Engineer: The target is an SCP domain-containing protein from Mycolicibacterium.

Target sequence: MKTPIAAATAALAVVISAHPANADSNRLNSSVVQMVSIVQYKAGCRDKVRVHAQLQQAAQRHALNVRDDRALAGHIGSDGSTAQQRAAAAGYPGSVQETVAINPALAISSMELINMWYSHPEDLAVMRNCANTDIGVWSENSLDRTVVVAVYGSPPHDAASMPTGGGDSR

Starting minibinder: NMEEIMEKHMKWARQVLGDDDDVKKVDKLYKKYIKESGNTNPSGDELEDLFPKAVQKVMYESDAEEKKAQ

Backbone model:
């Protein structure tokens, strides 16, 4: 409840900037999807990037895993799973790619997040890939660690109603 | 704080768009969206909601204008 922040008075003035759990996650996820859409459009992609629940589920699984297991720093889960295996377990029928961000803080803004991926060539290439028309984004946090996972899906041709346009380099 | 966030947003817009005229249009439209929101002190989250909308609209309009000129 946002009012407990105010009720915890002067000490909670520090906590006023604390994350409302689900509301901040939803805004971050939506902003990231919009910013990925911008990156794709500038890359020449003309298909809309659509949120996909199964990719969100795969992203959630890995975000929770990376948040809770500090030995993890990349795409491989504690059980040895890859992003493709997690997406398939969630029921997604296409191929996937993934970007992961770990911020040593309670929060990350969508701009900080997109700049991390935009400045990293492998992540930028994933975002610019026009075949990636489905996306699922999920963030998890603790007091000193925020993990954001985006899973990008390329649906099978029969599942996609239109061909992808533009200069797909992947 | 608001001005710092907007400055970071506009820096990114310059990196992505590259076209100085488009960046100026984004700046103008972004400020218009903030004014139209009715919130005199928007949070960082509200700014992050409005900024991508401004960029997208400018990008789509610029692309449409370029096609008509060709």
């Amino acid at each position: 409840m946002k009012t407990p922040i105010a009720a915890a008075t002067a000490a909670l003035a520090v906590v006023i900037s604390a994350h409302p759990a689900n509301a901040d996650s939803n805004r971050l996820n939506s902003s990231v999807v919009q910013m990925v859409s911008i990156v794709q459009y500038k890359a020449g992609c003309r298909d809309k990037v659509r949120v996909h629940a199964q990719l969100q589920q795969a992203a959630q699984r890995h975000a929770l895993n990376v948040r809770d297991d500090r030995a993890l720093a990349g795409h491989i889960g504690s059980d040895g799973s890859t992003a493709q295996q997690r997406a398939a377990a969630a029921g997604y029928p296409g191929s996937v790619q993934e970007t992961v961000a770990i911020n040593p803080a309670l929060a990350i803004s969508s701009m900080e997040l997109i700049n991390m991926w935009y400045s990293h060539p492998e992540d930028l290439a994933v975002m610019r890939n026009c075949a990636n028309t489905d996306i699922g984004v999920w963030s998890e946090n603790s007091l000193d660690r925020t993990v954001v996972v985006a899973v990008y899906g390329s649906p099978p041709h029969d599942a996609a109603s239109m061909p992808t346009g533009g200069g797909d380099s992947r | 704080n608001m001005e710092e966030i907007m400055e970071k947003h506009m820096k990114w817009a310059r990196q992505v768009l590259g076209d100085d005229d488009d960046v100026k249009k984004v700046d103008k439209l972004y400020k218009k969206y903030i004014k139209e929101s009715g919130n005199t002190n928007p949070s960082g989250d509200e700014l992050e909601d409005l900024f991508p909308k401004a960029v997208q609209k400018v990008m789509y309009e610029s692309d449409a204008e370029e096609k008509k000129a060709q």

Analyst: All structures and outcomes here are computed by a prediction model, not measured, and real binding may differ.

Engineer: What do Gln15Ile, Phe51Ile and Pro52Gln do to the binder? Gln15 grazes target Asn115 and Tyr118, Phe51 meets target Met35 and Met111, and Pro52 meets target Gln34 and Met35.

Analyst: Predicted binding is essentially unchanged, so the starting sequence remains the working design. Ile15 rests on target Tyr118 and Gln52 hydrogen-bonds to target Ser31, but Ile51 loses Met35. Gains and losses may cancel.

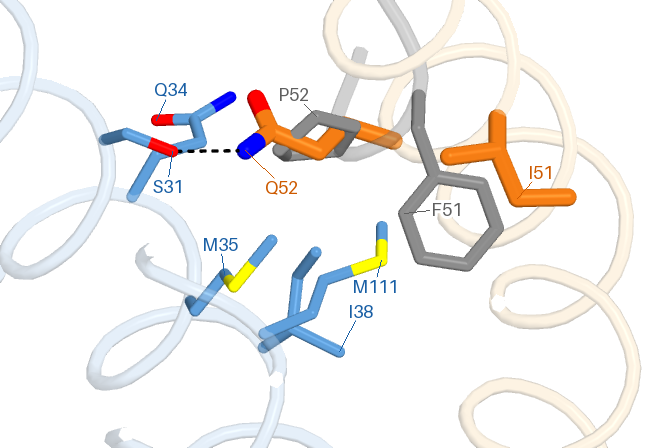
Pro52Gln and Phe51Ile near target Ser31, Gln34, Met35 and Met111, with old side chains gray, new ones orange and target residues blue. The close-ups each come from a single predicted structure, whose polar contacts are dashed; the text goes by what most predictions agree on, which may be fewer bonds.

Engineer: What about Gln56Arg? Gln56 lies against target Ile38.

Analyst: The calculation is about indifferent, and the working design stays. Arginine keeps that contact, and its charge finds no partner.

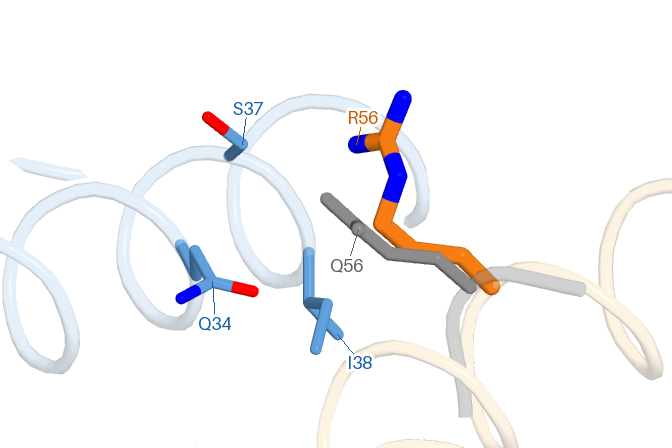
Gln56Arg beside target Gln34, Ser37 and Ile38.

Engineer: And Pro52Tyr alone, in the third helix, facing target Gln34 and Met35?

Analyst: The modelled interaction gets stronger, making this the working design. Tyr52 also reaches target Ser31, binder Glu48 gains a salt bridge with target Arg27, and binder Gln15 gains a backbone hydrogen bond with target Tyr118. Tyrosine probably covers more surface and suits a helix better than proline.

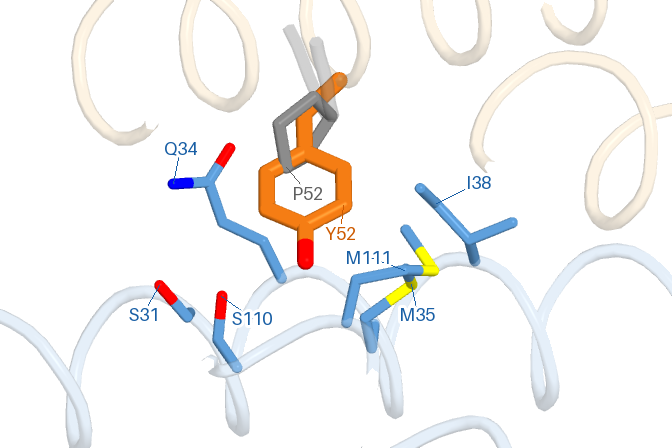
Pro52Tyr with target Ser31, Gln34 and Met35.

Engineer: How do Asp49Thr and Phe51Tyr fare? Asp49 forms a salt bridge with target Arg27, and Phe51 touches target Met111.

Analyst: Predicted binding is much weaker, so neither is kept. Thr49 only brushes Arg27, while Tyr51 still meets Met111. The lost charge pair or a hydroxyl in nonpolar surroundings could be responsible.

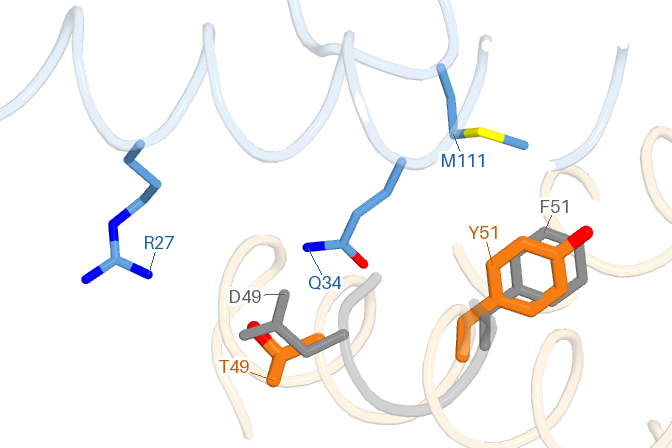
Phe51Tyr and Asp49Thr near target Arg27 and Met111.

Engineer: Take Trp12Glu with Tyr52His. Trp12, in the first helix, nestles among target Met35, Ile38, Met111 and Ile114; Tyr52 covers target Ser31, Gln34 and Met35.

Analyst: This variant is strongly disfavored by the calculation and is dropped. It cannot be placed reliably, so its contacts are unknown. Putting a charge into that hydrophobic patch is plausibly costly, though histidine may contribute.

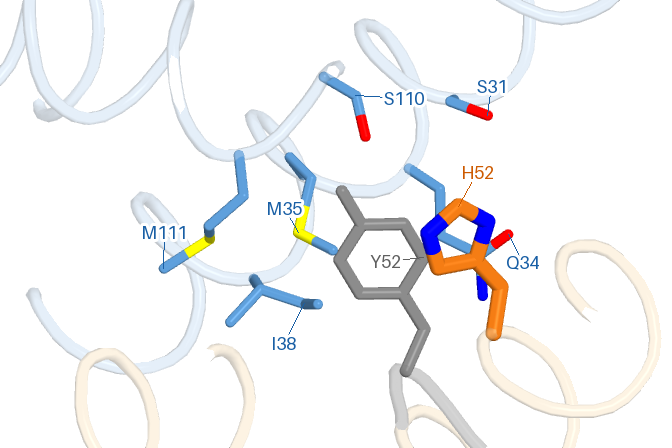
Tyr52His near target Ser31, Gln34 and Met35.

Engineer: What of Asp20Glu and Tyr52Leu? Asp20, in the second helix, has no consistent partner, while Tyr52 has those same target neighbors.

Analyst: The pair is predicted to strengthen binding and enters the working design. Leu52 keeps Gln34 and Met35, and binder Val16 gains target Ile38 and Val39. Compact, nonpolar leucine may let the helices seat better. Glu20 also lacks a partner, but an indirect effect remains possible.

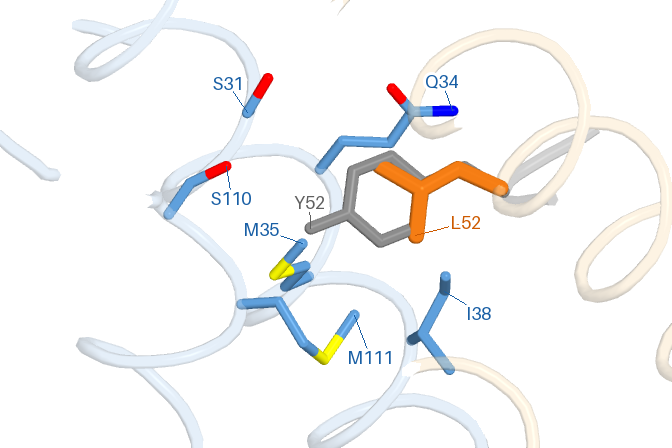
Tyr52Leu beside target Ser31, Gln34 and Met35.

Engineer: Consider Leu17Val, Phe51Tyr and Tyr60Ile. Leu17 leans on target Lys42 and shares a backbone hydrogen bond with it, Phe51 meets target Met111, and Tyr60 meets target Tyr41.

Analyst: The modelled interaction gets far weaker, and the working design stands. Val17 keeps the hydrogen bond but loses the packing, while Tyr51 and Ile60 retain their partners. Valine's short, branched side chain may fit poorly, but no substitution is isolated.

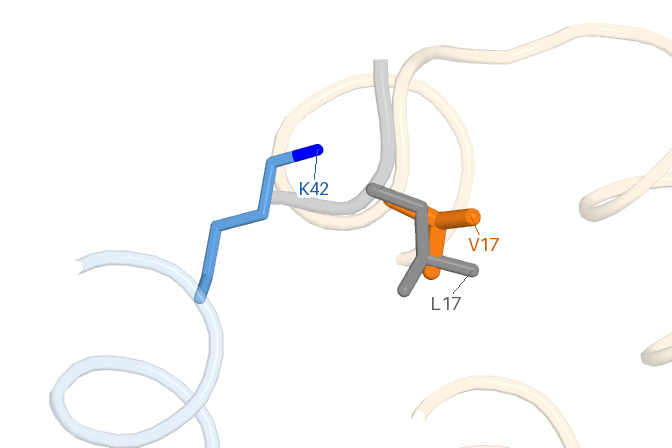
Leu17Val next to target Lys42.

Engineer: How about Glu48Lys and Lys53Arg? Glu48 pairs with target Arg27, hydrogen-bonds to target Ser31 and Ser110, and touches target Met35. Lys53 skims target Gln34.

Analyst: We expect a much weaker binder and keep neither. Lys48 retains the serine hydrogen bonds but loses the salt bridge and Met35; Arg53 remains peripheral. A positive charge near Arg27 is the likelier problem.

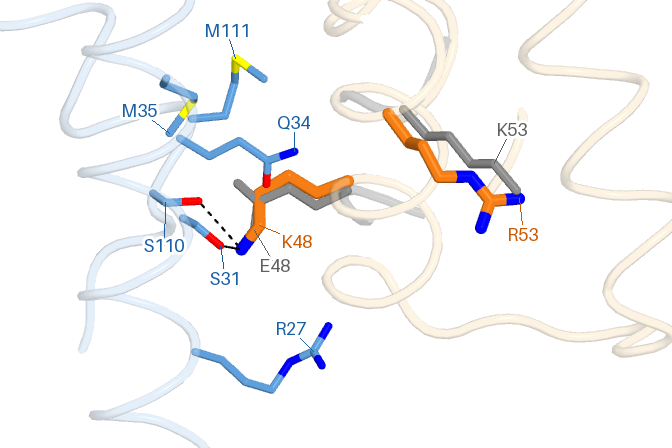
Glu48Lys and Lys53Arg near target Arg27, Ser31, Gln34 and Ser110.

Engineer: What happens with Lys53Asn, Gln56Val and Lys67Glu? Lys53 grazes target Gln34, Gln56 hydrogen-bonds to it and touches target Ile38, and Lys67 sits near the like charge of target Arg46.

Analyst: Together they are predicted to weaken binding sharply and are discarded. Asn53 stays marginal, Glu67 finds no partner, and Val56 keeps only Ile38. The lost hydrogen bond, or residues less suited to a helix, may outweigh any relief from repulsion.

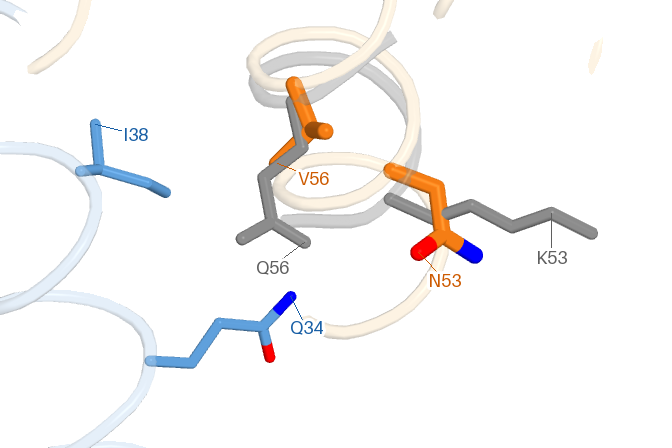
Gln56Val and Lys53Asn beside target Gln34 and Ile38.

Engineer: And Trp12Tyr, Asp49Asn and Phe51Tyr? Trp12 spans target Met35, Ile38, Met111, Ile114 and Asn115. Asp49 pairs with target Arg27, and Phe51 touches target Met111.

Analyst: Predicted binding is far weaker, so the working design is unchanged. Tyr12 holds only Met111 and Ile114, Asn49 loses Arg27, and Tyr51 keeps Met111. Hydroxyls may suit this greasy patch poorly, although the lost salt bridge complicates that reading.

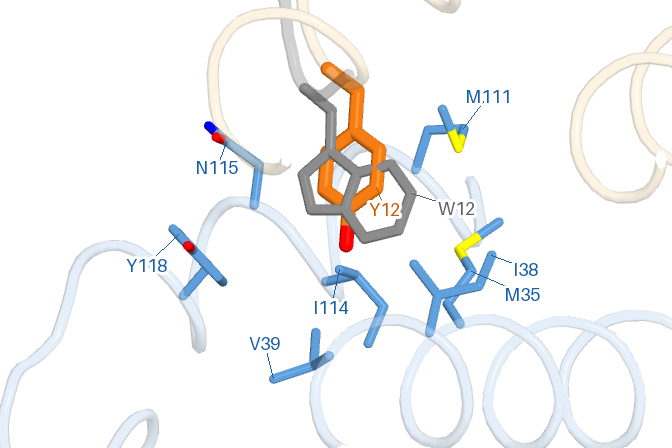
Trp12Tyr among target Met35, Ile38, Met111 and Ile114.

Engineer: Then His9Asn, Leu52Phe and Lys67His? His9 touches target Met111, Leu52 meets target Gln34 and Met35, and Lys67 is near target Arg46.

Analyst: The calculation heavily disfavors this variant, and it is set aside. Asn9 keeps Met111, Phe52 adds target Ser31 and Ile38, and His67 has no partner. Binder Leu17 slips off target Lys42, but the contacts do not explain so large a drop.

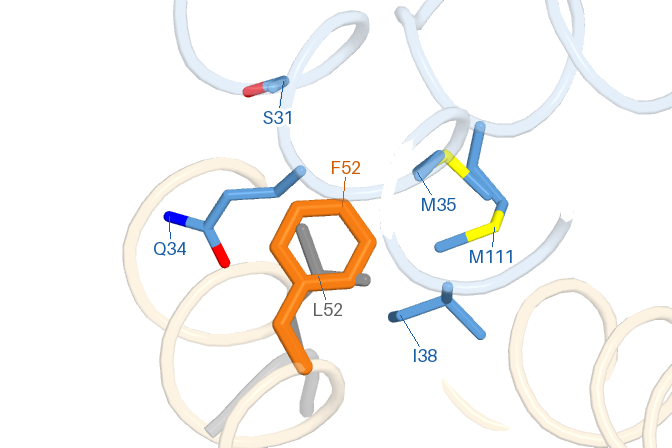
Leu52Phe with target Ser31, Gln34, Met35 and Ile38.

Engineer: What does Glu48Pro do alone? Glu48 engages target Arg27, Ser31, Met35 and Ser110.

Analyst: The modelled interaction gets weaker, so glutamate stays. Pro48 touches only target Met111. Losing the salt bridge and hydrogen bonds probably matters, and proline may also strain the helix.

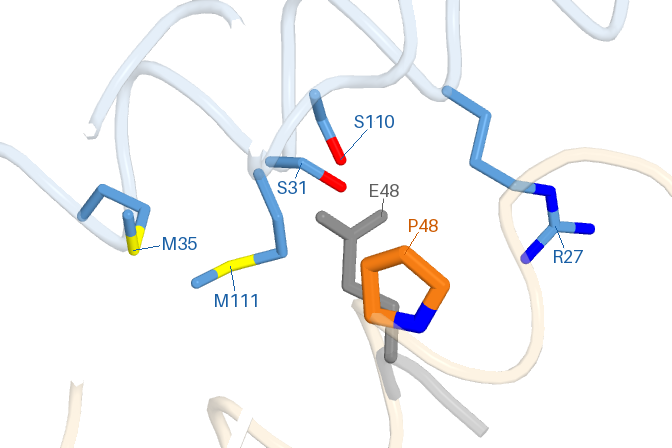
Glu48Pro near target Arg27, Ser31, Ser110 and Met111.

Engineer: Suppose we combine Glu48Tyr, Leu52His and Met59Glu. Glu48 has those same partners, Leu52 meets target Gln34 and Met35, and Met59 lies across target Ile38, Tyr41 and Lys42.

Analyst: That is expected to be a far weaker binder and goes no further. Tyr48 hydrogen-bonds to Gln34 and the Ser31 backbone but loses Arg27. His52 keeps leucine's partners, and Glu59 gains a salt bridge with Lys42 while leaving Ile38. The new polar contacts apparently cannot replace what is lost.

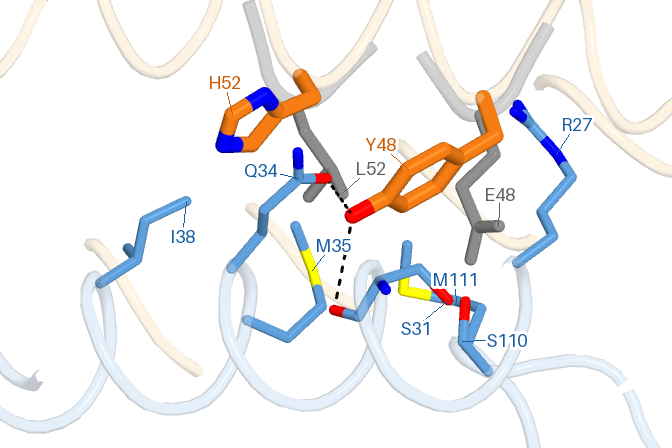
Glu48Tyr and Leu52His near target Arg27, Ser31, Gln34 and Met35.

Engineer: And Leu52Gly alone, where leucine rests against target Gln34 and Met35?

Analyst: Predicted binding becomes much weaker, so leucine remains. Gly52 hardly reaches the target, and binder Gln15 and Val16 lose target Tyr118 and Ile38, respectively. Glycine likely leaves a gap and loosens the helix.

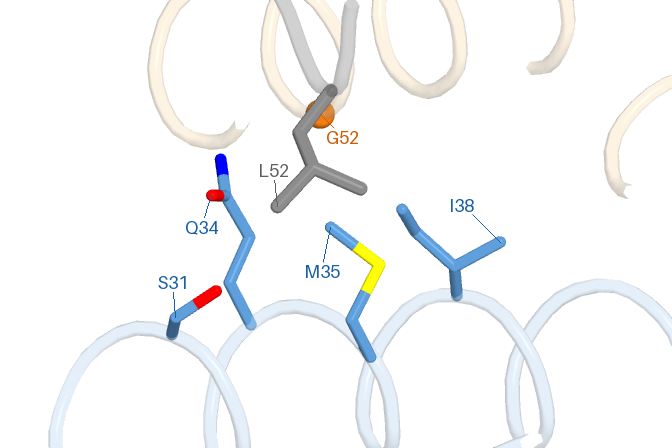
Leu52Gly beside target Gln34, Met35 and Ile38.

Engineer: What about Asp45Leu, Val55Glu and Gln56Met? Asp45 forms a salt bridge and backbone hydrogen bond with target Arg27. Val55 and Gln56 touch target Ile38, and Gln56 hydrogen-bonds to target Gln34.

Analyst: These are strongly disfavored by the calculation and left out. Leu45 and Met56 keep their neighbors but lose the polar bonds. Glu55 puts a charge against Ile38, which binder Trp12 and Val16 no longer touch. Either kind of mismatch could contribute.

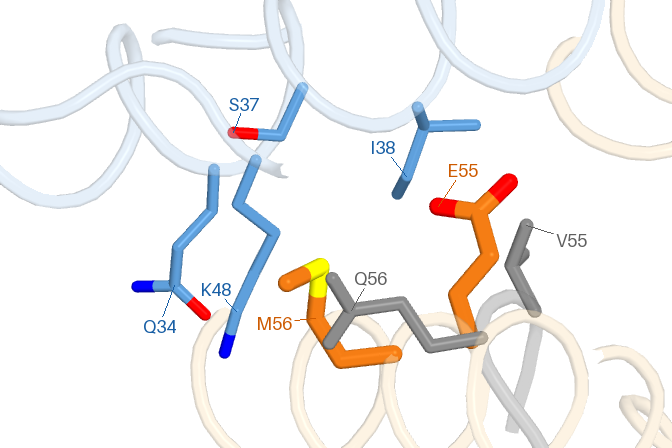
Gln56Met and Val55Glu near target Gln34 and Ile38.

Engineer: How do Trp12Phe, Asp45Glu and Asp49Glu fare? Trp12 contacts target Met35, Ile38, Met111, Ile114 and Asn115, and both aspartates pair with target Arg27.

Analyst: Predicted binding is stronger, and all three join the working design. Phe12 keeps the hydrophobic partners and trades Asn115 for target Val39. Glu45 retains its salt bridge, while Glu49 disengages. Binder Lys8 gains target Glu112 and Asn115, and binder Lys11 also reaches Asn115. The smaller ring may let the first helix settle closer, though the glutamates could share the credit.

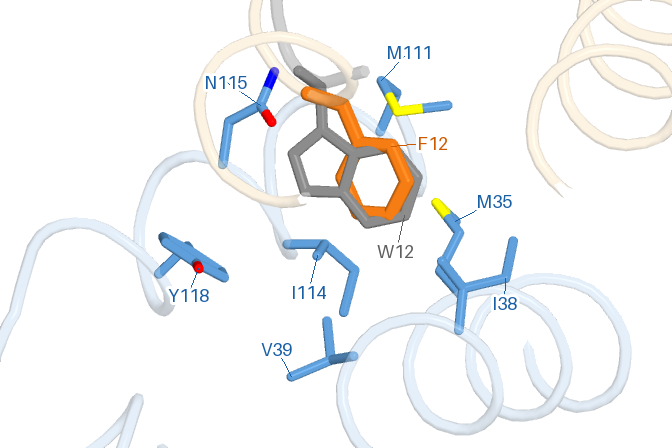
Trp12Phe among target Met35, Ile38, Val39, Met111 and Ile114.

Engineer: Which design is best overall?

Analyst: That last variant, carrying Trp12Phe, Asp20Glu, Asp45Glu, Asp49Glu and Pro52Leu relative to the start. Its predicted binding is far stronger than the original's, with a confidently modelled interface.

Final sequence: NMEEIMEKHMKFARQVLGDEDDVKKVDKLYKKYIKESGNTNPSGEELEELFLKAVQKVMYESDAEEKKAQ

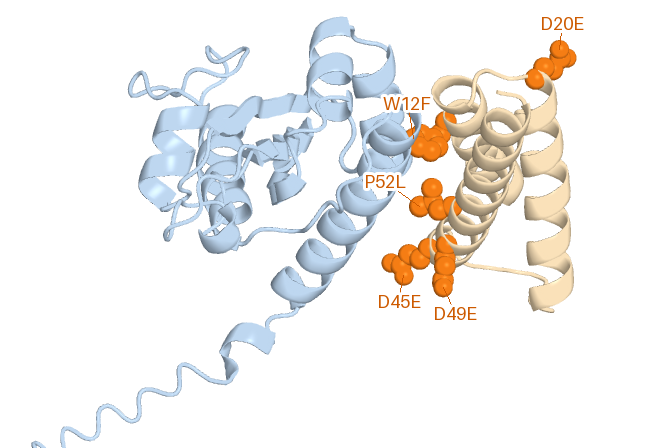
The final complex, with the target pale blue, the binder pale orange and side chains that differ from the start as orange spheres.

Engineer: So what does this target want from a binder?

Analyst: The predictions favor a nonpolar center: binder Phe12, Val16, Phe51, Leu52, Val55 and Met59 covering the target surface around Met35, Ile38, Val39, Met111 and Ile114. Around it, they favor acidic side chains at binder positions 45 and 48, near target Arg27 and Ser31. Binder Lys8 pairs with target Glu112, Gln15 meets target Asn115 and Tyr118, and Asp63 engages target Tyr41 and Arg46. Position 56 tolerates glutamine or arginine.

The clearest things to avoid are glycine at binder position 52 and proline at 48. Glutamate at 12, 55 or 59, lysine at 48 and tyrosine at 51 also look unfavorable, though each appears only alongside other substitutions.